# Designing a Minibinder Against an L,D-TPase Catalytic Domain

The target is an L,D-TPase catalytic domain-containing protein from Pseudomonadota.

Target sequence: MRNRCSRPLSVQHLLAAAWLAAGVLAGPAVHAESVAAATATATPVAAHRFPAKSPSAALQPRRLADFGGTPVSAGVREVANWAFYTGDNQGRAVVILDKQAATVYAFDARGKLVASAPALVGLTVGDDTAPGVGDKPLAEVRDDEKTTPAGRFVAVPGWDDSGVDVVWIDYAGAVAMHRVIDKVRAERRPERLASPNAADRRISFGCINLPIPFYEQVLSPTVRQSGAIVYVLPETRSPREVFHSWDVTDPAAHPPA

Starting binder, 63 residues: MMTIDEMWERLMRYADEHGNEELKRLLYRVRKRKDDDDLRYIFTRMLEDIDEGFVVIRRRPLY

This is the structural model for those sequences.
């Protein structure tokens, strides 16, 4: 499980997503305060040090995402373009999870798609966290509570109870992005993650499981160096309802001044 | 290169200095359950986070 490849496997095809090691500096900025690990409901996520080097939204040209020819769903395209056009990401990198395709997309802070990967998502179609689900023993979590919530999340690096690093998106709901696990063989998570069929990648209790190289070489360094906003696309509502987004490439869709 | 024992001592000192009993419980748990390769990885990453001002942890993810 902790196979850190010191030789990144960068495979670049004409239109293929690339896995890149983020070996580039990102000027750090803000000192974090400690995250208190006090109670099951504690939410003391300290302000972590994030790279501060972002042009302000007022100084940066309005821009669209650059997909590099990678096909993406209409929802991914619309939300990515909206985020970079409006500056909703506040100068951080952007990560988008398309739950219907069970695919994650990572963009740098300037809007370029730098990698994509399959993901495991919650077993059950749904966009809301069941109340209290993060506080239950896993054996008590019902199937209908195994949803990956939709929403806009500030990614926070952190740790699980076993000392393994994760990226929290909804700390209070116990939802993280993390390496694919294989602790319950009957779930066959590594095999499901390798499936080309998105329906096979619905298995988690709500967390987002990622290929180990993508987590280690793309997600974790991006969050720690640039910060990231994670947009989890809804599957029972529209992105417009969840993010108050719109199709910025359609002039008729822009809100009135 | 720090040994596992050296990293352990530094992490325990950090936890003591900050009154972080949750970190101490986590450190004992992982040391009991993980092999040396896993411990080296985990402790190195924790020390890197502490040095960068990130705060260590708390929660069981849903997975």
């Amino acid at each position: 499980m902790r196979n850190r490849c010191s030789r990144p496997l960068s495979v670049q095809h004409l239109l293929a997503a690339a896995w890149l090691a983020a070996g580039v500096l990102a000027g750090p900025a803000v000192h974090a305060e400690s995250v208190a690990a006090a109670t099951a409901t504690a939410t003391p996520v300290a302000a972590h040090r994030f790279p501060a080097k972002s042009p302000s939204a007022a100084l940066q040209p309005r821009r669209l995402a650059d997909f590099g020819g990678t096909p993406v769903s209409a929802g991914v395209r619309e939300v990515a373009n909206w985020a970079f056009y409006t500056g909703d990401n506040q100068g951080r990198a952007v990560v988008i999870l398309d739950k219907q395709a069970a695919t994650v997309y990572a963009f740098d802070a300037r809007g370029k798609l730098v990698a994509s990967a399959p993901a495991l998502v919650g077993l059950t179609v749904g966009d809301d966290t069941a109340p209290g689900v993060g506080d239950k023993p896993l054996a008590e979590v019902r199937d209908d509570e195994k949803t990956t919530p939709a929403g806009r999340f500030v990614a926070v690096p952190g740790w699980d109870d076993s000392g393994v690093d994760v990226v929290w998106i909804d700390y209070a709901g116990a939802v993280a992005m993390h390496r694919v696990i294989d602790k319950v063989r009957a779930e066959r998570r590594p095999e499901r993650l390798a499936s080309p069929n998105a329906a096979d990648r619905r298995i988690s209790f709500g967390c987002i499981n990622l290929p180990i190289p993508f987590y280690e070489q793309v997600l974790s360094p991006t969050v720690r160096q640039s910060g990231a906003i994670v947009y989890v696309l809804p599957e029972t509502r529209s992105p417009r309802e969840v993010f108050h987004s719109w199709d910025v490439t359609d002039p008729a869709a822009h809100p009135p001044a | 290169m720090m040994t596992i024992d050296e990293m352990w001592e530094r992490l325990m000192r950090y936890a003591d200095e900050h009154g972080n009993e949750e970190l101490k419980r986590l450190l004992y748990r992982v040391r009991k359950r993980k092999d040396d390769d896993d411990l080296r990885y985990i402790f190195t990453r924790m020390l890197e986070d502490i040095d960068e001002g990130f705060v260590v942890i708390r929660r069981r993810p849903l997975y």

Every structure and binding outcome described here was computed by a prediction model, not measured in a laboratory.

## Histidine in place of Arg58

Arg58 sits in the binder's C-terminal loop, where it only grazed the target's Ala40, Trp159, Asp161 and Tyr171. The change put histidine there. Verdict, as scored by the model: a large predicted gain, and a new baseline. His58 packed against target Trp159, and its backbone hydrogen-bonded to Tyr171. A compact aromatic ring probably suits the tryptophan better than a long, charged chain.

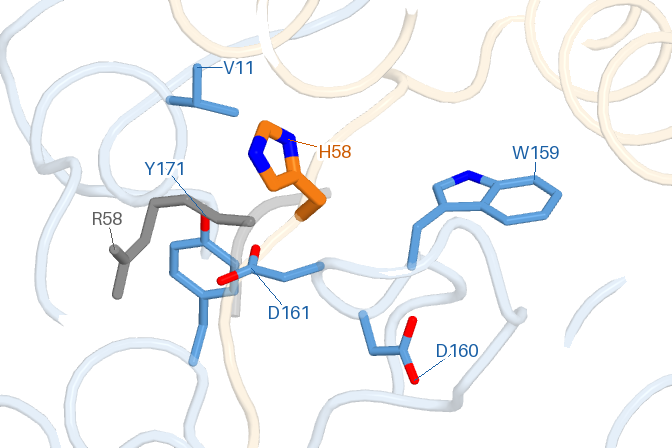
Histidine in place of Arg58, with the old side chain gray, the new one orange and target residues, including Trp159 and Tyr171, blue; the old binder is laid onto the new pose. The close-ups each come from a single predicted structure, whose polar contacts are dashed; the text follows the consensus of the predictions, so the two can differ.

## Leucine in place of Arg59

The neighboring loop residue, Arg59, reached the backbones of target Gly134, Tyr171 and Ala172, formed a salt bridge with Asp135, and packed on Trp168, Tyr171 and Ala174. Following its replacement by leucine, predicted binding to the target was greatly reduced, so the baseline stayed. Leu59 only brushed Trp159 and Tyr171. Leucine has neither charge nor polar groups, which likely explains much of the loss, even though the binder's Arg60 picked up a salt bridge with Asp135.

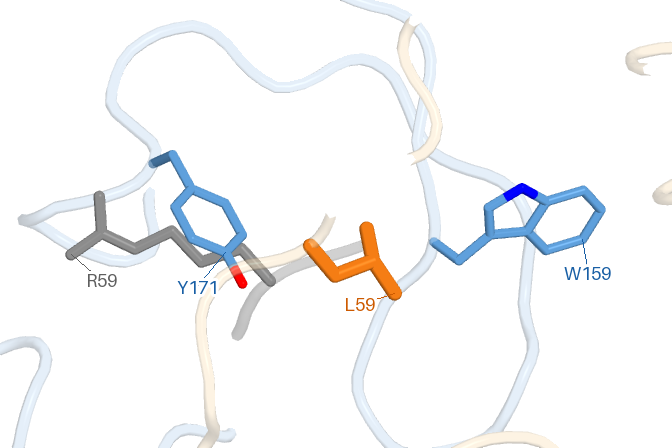
Leucine in place of Arg59, near target Trp159 and Tyr171, with the old binder laid onto the new pose.

## Tyrosine in place of Leu62

Leu62, also in the C-terminal loop, packed on the target's Val133, Ala174 and Phe205 and shared a backbone-to-backbone hydrogen bond with Ala174. The tyrosine variant was predicted to be an impaired binder, and the baseline held. Yet Tyr62 kept those contacts, added Gly134, Lys136, Leu138 and Val141, and hydrogen-bonded to the backbones of Val133 and Lys136. Its contacts alone don't explain the result; the extra bulk may have cost something nearby, since Arg60 lost its bond to Gly134.

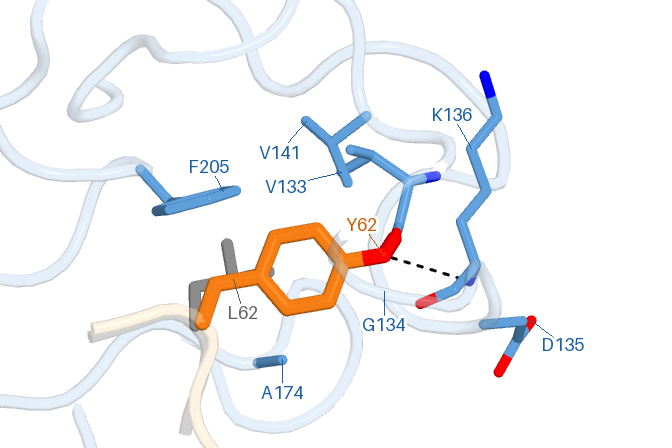
Tyrosine in place of Leu62, among target residues including Val133, Lys136, Ala174 and Phe205.

## Lysine in place of Leu26, isoleucine in place of Arg60

Leu26, on the binder's second helix, packed on target Asp161. Arg60, in the C-terminal loop, hydrogen-bonded to the backbones of Gly134 and Lys136 and packed on Leu138 and Asp161. The model scored this pair as a large predicted loss; the baseline was kept. Lys26 hardly met Asp161, while Ile60 kept its packing but not the hydrogen bonds, as expected of a side chain without polar groups. The two effects can't be separated.

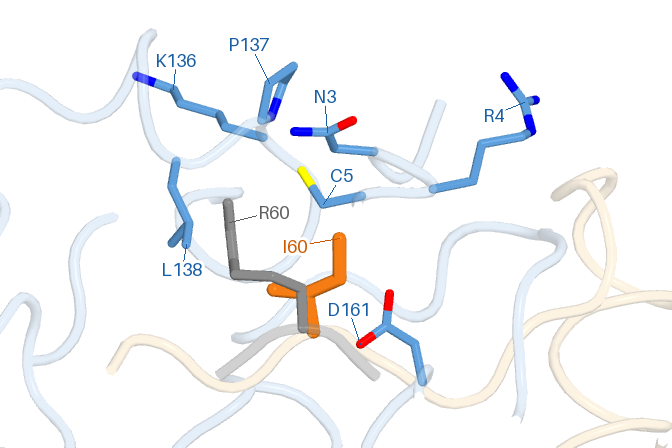
Isoleucine in place of Arg60, near target Lys136, Leu138 and Asp161.

## Aspartate in place of Tyr41, phenylalanine in place of Leu62, alanine in place of Tyr63

Tyr41, on the third helix, skimmed target Asp165 and Arg179. Leu62 had the contacts described above. Tyr63, at the C-terminus, hydrogen-bonded to Asp160, packed on His178 and Ile181, and paired backbone-to-backbone with Phe205. Following these three changes, binding was predicted to be greatly reduced, and the baseline stayed. Ala63 kept the Phe205 pairing but lost the side-chain contacts, being too small to replace them. Phe62 now packed on Arg4, Leu138 and Phe205, and its backbone bond moved from Ala174 to Cys5. No single change can be blamed.

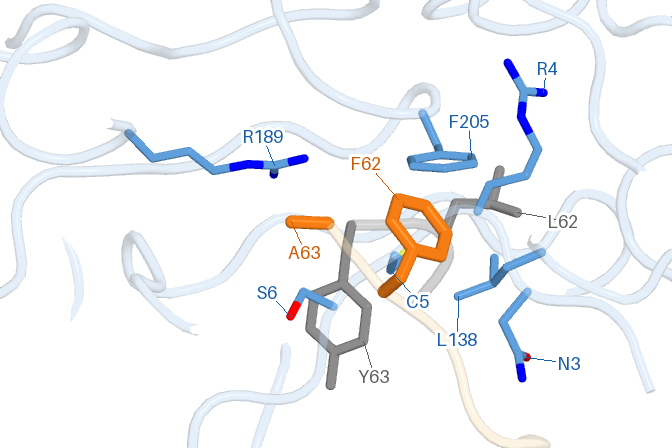
Alanine in place of Tyr63 and phenylalanine in place of Leu62, near target Arg4, Cys5, Leu138 and Phe205.

## Valine in place of Ile57, phenylalanine in place of Leu62

Ile57, in the same loop, packed on target Trp168 and Tyr171 and paired backbone-to-backbone with Trp159. Leu62 was again the second site. This double variant was predicted to be an impaired binder, so the baseline remained. The smaller Val57 lost Trp168. Phe62 gained Leu138 and Val141, but Tyr63 lost its bond to Asp160. More greasy contact at position 62 evidently did not offset the other losses.

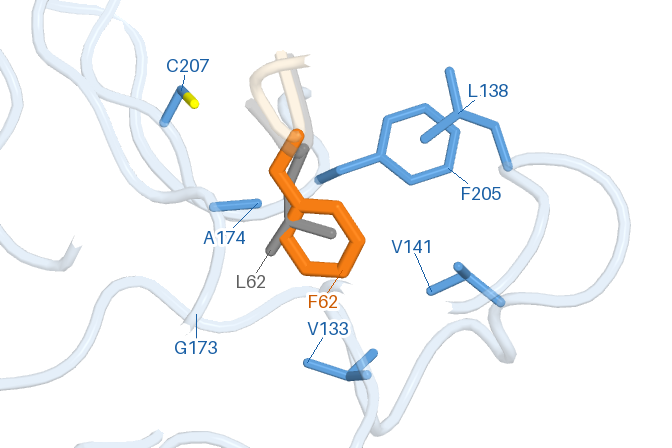
Phenylalanine in place of Leu62, near target Val133, Leu138, Val141, Ala174 and Phe205.

## Phenylalanine in place of Leu26, proline in place of Val55

Leu26 packed on target Asp161, while Val55, in the C-terminal loop, had no steady contact. Verdict on the pair, as scored by the model: a large predicted gain, and a new baseline. Phe26 reached Trp159, Asp161 and Gly163, and Pro55 packed on His48. The larger aromatic side chain plausibly helped cover Trp159, though the changes were made together and the credit can't be divided.

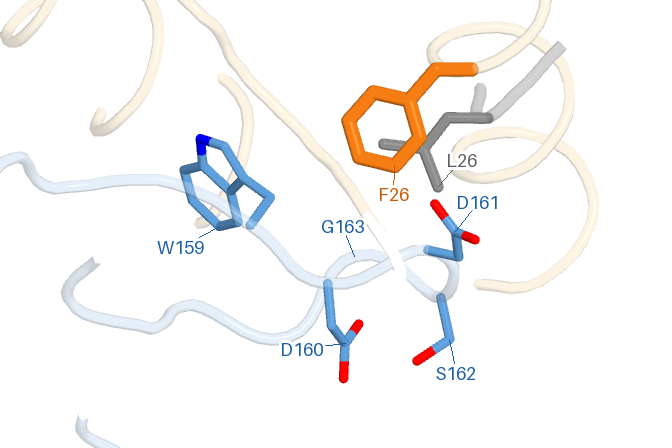
Phenylalanine in place of Leu26, near target Trp159, Asp161, Ser162 and Gly163.

## Arginine in place of His58

This change returned position 58 to its original residue in the new baseline. There His58 packed on target Trp159, hydrogen-bonded to Asp161, and made its backbone bond to Tyr171. Following the swap, predicted binding was greatly reduced, and the baseline was retained. Arg58 kept Trp159 and the backbone bond but not the one to Asp161. Phe26 and Ile42 also came away from Trp159, so the longer side chain may have disturbed the packing around it.

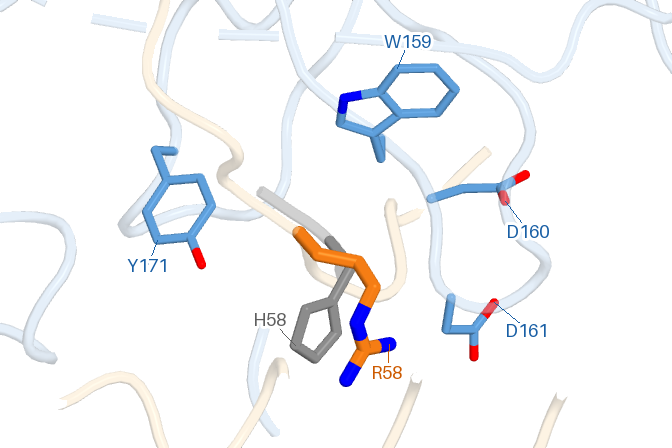
Arginine in place of His58, near target Trp159, Asp161 and Tyr171, with the old binder laid onto the new pose.

## Tyrosine in place of Arg31

Arg31, on the second helix, had no steady contact with the target. The tyrosine variant was predicted to be an equivalent binder, and the baseline was left as it was. Tyr31 merely grazed target Arg2, which fits a position at the margin of the interface.

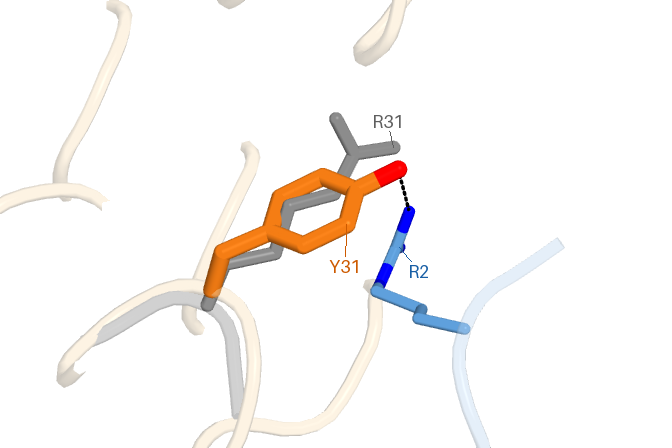
Tyrosine in place of Arg31, near target Arg2, with the old binder laid onto the new pose.

## Glutamine in place of Arg29, isoleucine in place of Arg60, phenylalanine in place of Leu62

Arg29, on the second helix, bonded to the backbone of target Asp161 and formed a salt bridge with it. Arg60 held the backbones of Gly134 and Lys136, and Leu62 packed on Val133, Ala174 and Phe205. The model scored the trio as a predicted loss; the baseline stood. Gln29 made no steady contact, and Ile60 again lacked the hydrogen bonds. Phe62 touched more of the target, but Arg59 lost its salt bridge with Asp135. Losing polar contacts probably hurt, with no way to say which mattered most.

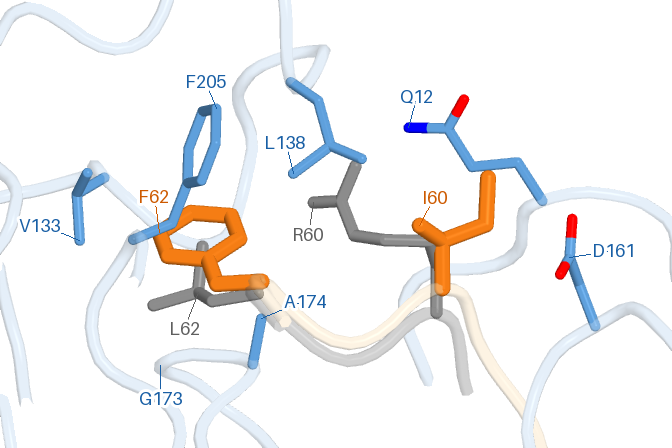
Phenylalanine in place of Leu62 and isoleucine in place of Arg60, near target Val133, Leu138, Asp161 and Phe205.

## Lysine in place of Arg45, asparagine in place of Arg60, phenylalanine in place of Leu62

Arg45, on the third helix, packed on target Trp159 and Arg224, despite sharing the latter's charge. Arg60 and Leu62 had their usual contacts. Following these changes, binding was predicted to be reduced, and the baseline carried on. Lys45 kept the old contacts. Asn60 bonded to the backbone of Asp161 but no longer reached Gly134, Lys136 or Leu138, probably because it is shorter. Phe62 again gained packing without a better overall result.

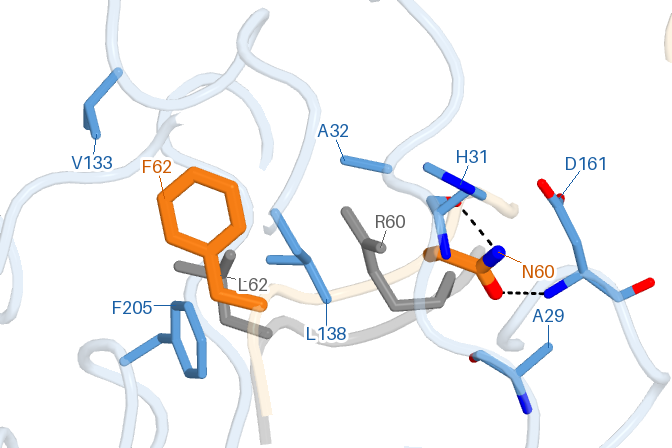
Phenylalanine in place of Leu62 and asparagine in place of Arg60, near target Val133, Leu138, Asp161 and Phe205.

## Tryptophan in place of Val30, histidine in place of Pro55, histidine in place of Arg59

Val30, on the second helix, brushed target Gly163; Pro55 packed on His48; Arg59 held its network around Asp135 and Tyr171. This triple variant was predicted to be a badly impaired binder, so the baseline stayed. Trp30 packed on Asp161, Ser162 and Gly163, and His55 on Arg49. His59 kept its packing on Trp168, Tyr171 and Ala174 but lost the salt bridge and side-chain hydrogen bonds. It is shorter than arginine, a likely contributor, though three changes are mixed here.

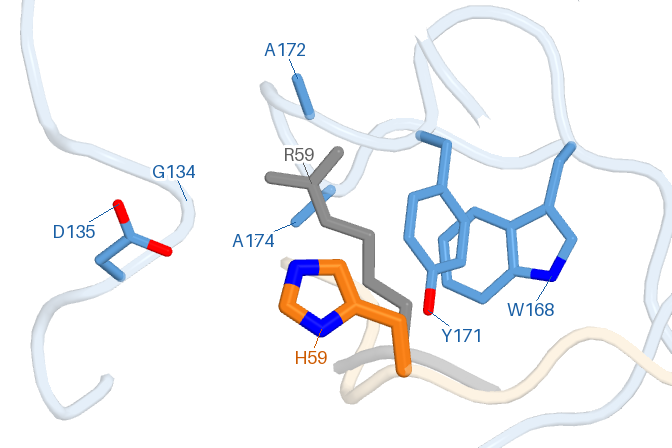
Histidine in place of Arg59, near target Gly134, Asp135, Trp168 and Tyr171, with the old binder laid onto the new pose.

## Leucine in place of Phe26, glutamate in place of Arg45, alanine in place of Pro61

Phe26 packed on target Trp159, Asp161 and Gly163, Arg45 on Trp159 and Arg224, and Pro61, in the C-terminal loop, on Asp160 and Trp168. Verdict, as scored: a large predicted loss, with the baseline unchanged. Leu26 kept only Asp161, and Ala61 only Trp168. Glu45 gained a salt bridge with Arg4 but left Arg224. Smaller side chains at 26 and 61 cover less surface, a plausible part of the loss.

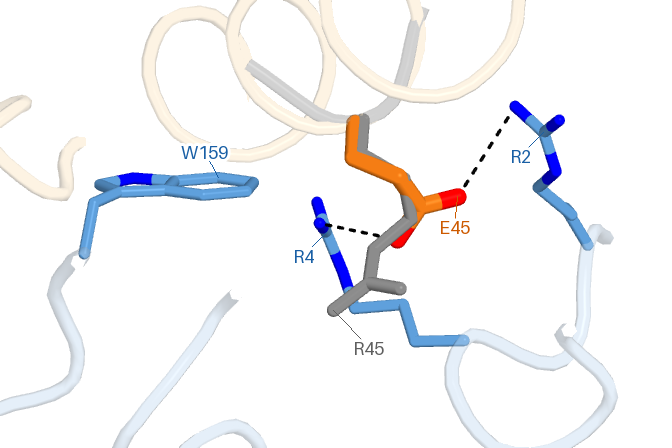
Glutamate in place of Arg45, near target Arg2, Arg4 and Trp159, with the old binder laid onto the new pose.

## Asparagine in place of Asp51, arginine in place of Glu52, phenylalanine in place of Tyr63

Asp51, on the third helix, had no steady contact, and its neighbor Glu52 grazed target Pro51. Tyr63 bonded to Asp160 and packed on His178 and Ile181. Following these changes, predicted binding was essentially unaltered, and the baseline was kept. Phe63 lost the bond to Asp160 but kept the packing, while Arg52 gained a bond to the backbone of Arg224. The aromatic ring may matter more than the hydroxyl at 63, unless the gain at 52 masked a cost.

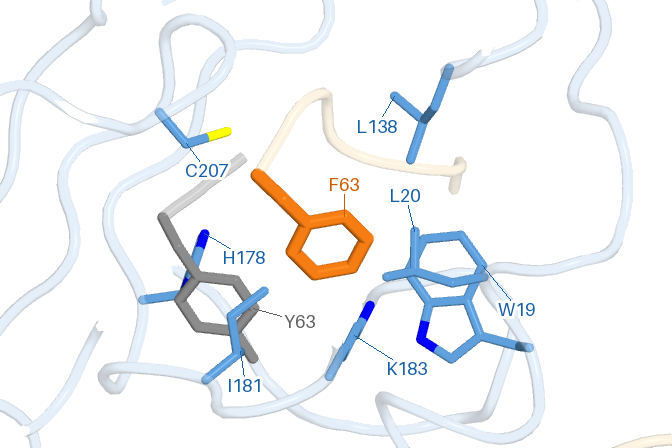
Phenylalanine in place of Tyr63, near target His178, Ile181 and Lys183.

## Tyrosine in place of Pro55

Pro55 packed on target His48. The tyrosine variant was predicted to be an impaired binder, and the baseline held. Tyr55 made no steady contact, so its added size brought no visible benefit, even with a new bond from Tyr63 to Lys183.

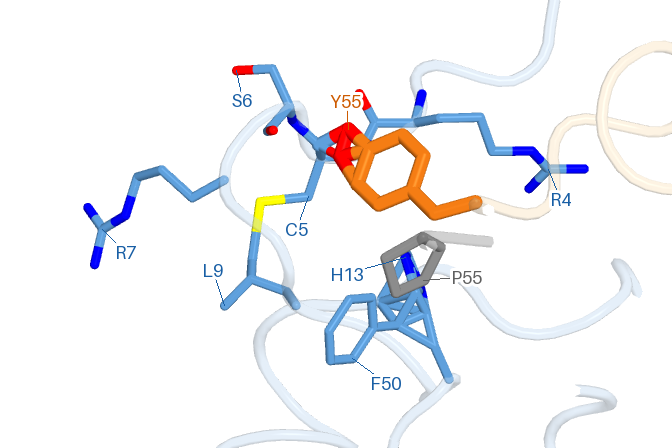
Tyrosine in place of Pro55, near target residues including Arg4, Arg7 and Phe50.

## Alanine in place of Val30

Val30 only brushed target Gly163. The model scored this change as a predicted loss, leaving the baseline in place. Ala30 made no steady contact, and both Phe26 and Ile42 lost Trp159. The smaller side chain may have supported its surroundings less well.

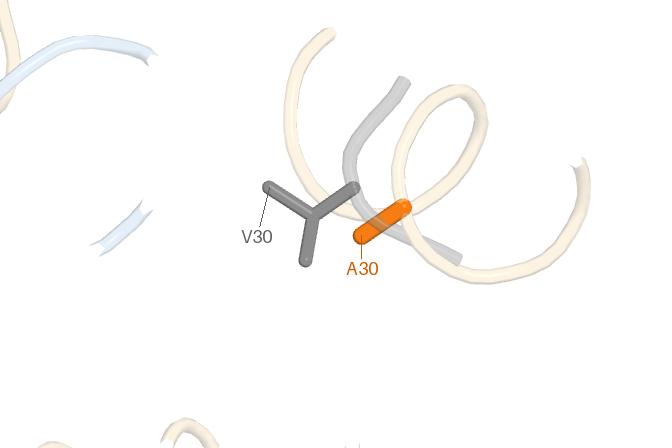
Alanine in place of Val30, with the old binder laid onto the new pose and no target residue close enough to be drawn.

## Tryptophan in place of Glu52, phenylalanine in place of Arg59

Glu52 grazed target Pro51, while Arg59 held its salt bridge and hydrogen bonds. Following this pair of changes, binding was predicted to be greatly reduced, and the baseline stayed. Trp52 found no steady contact. Phe59 packed on Trp159 but could not replace arginine's polar contacts, the likelier source of trouble.

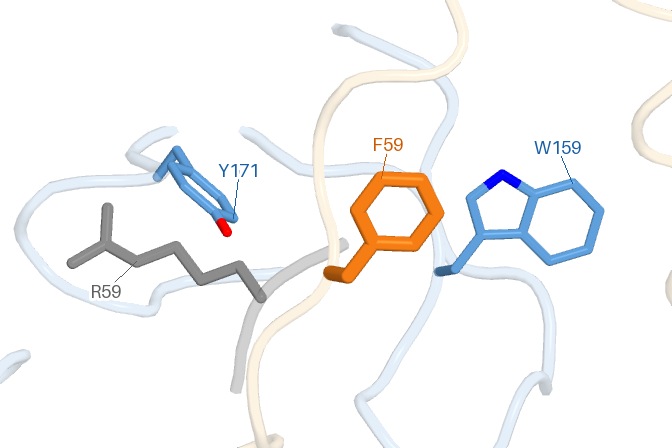
Phenylalanine in place of Arg59, near target Trp159 and Tyr171, with the old binder laid onto the new pose.

## Aspartate in place of Glu9, glutamine in place of His18, leucine in place of Val30

Glu9 and His18, on the first helix, had no steady target contact; Val30 brushed Gly163. This triple variant was predicted to be an improved binder, by a plain margin, and became the baseline. Asp9 and Gln18 still made no steady contact, and Leu30 just grazed Ser162 and Gly163. Ile42 gained Gly163 and Pro55 gained Val156, but Arg29 lost its contacts with Asp161. The contacts don't clearly explain the gain.

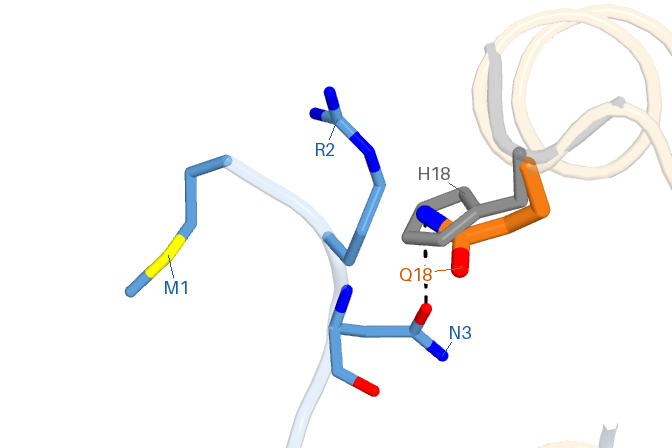
Glutamine in place of His18, near target Met1, Arg2 and Asn3, with the old binder laid onto the new pose.

## The best design

That last design was the best overall, with predicted binding far better than the start's. It carries Asp9, Gln18, Phe26, Leu30, Pro55 and His58.

Final binder: MMTIDEMWDRLMRYADEQGNEELKRFLYRLRKRKDDDDLRYIFTRMLEDIDEGFPVIHRRPLY

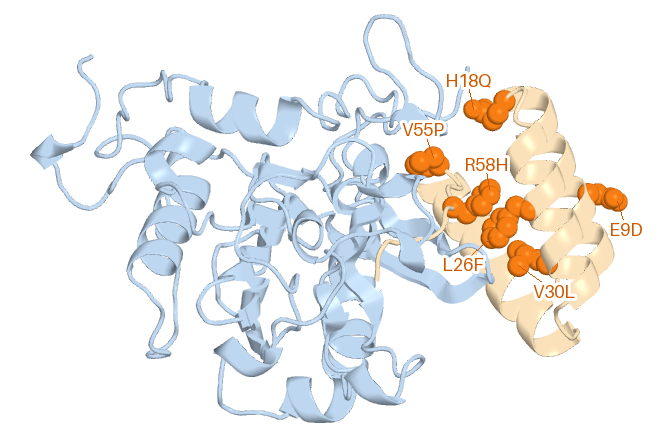
The whole final complex, with the target pale blue, the binder pale orange and the side chains that differ from the start shown as orange spheres.

## What this target wants from a binder

The predictions favor a C-terminal loop, residues 57 to 63, that mixes polar reach with snug packing. Position 59 wants arginine: leucine alone was far worse, and histidine and phenylalanine fell with their groups. Arginine also looks best at 60, where isoleucine and asparagine lost hydrogen bonds, though never tested alone. Position 58 favors histidine over arginine, a preference seen in both directions.

Leucine suits 62. Tyrosine alone was worse, and phenylalanine never appeared in a winning group, so extra contact there is no promise of better binding. At 63, an aromatic side chain seems sensible; alanine appeared only in a group that lost heavily.

Around the target's Trp159, phenylalanine at 26 looks favorable, with Ile42, Arg45 and Met46 packing alongside. Proline at 55 beat tyrosine directly. At 30, alanine was worse than valine, while leucine arrived with a gain it shares with two other changes.

What to avoid, then, is trading the loop's arginines for greasy or shorter side chains, shrinking the residues that pack, or adding bulk simply to touch more of the target.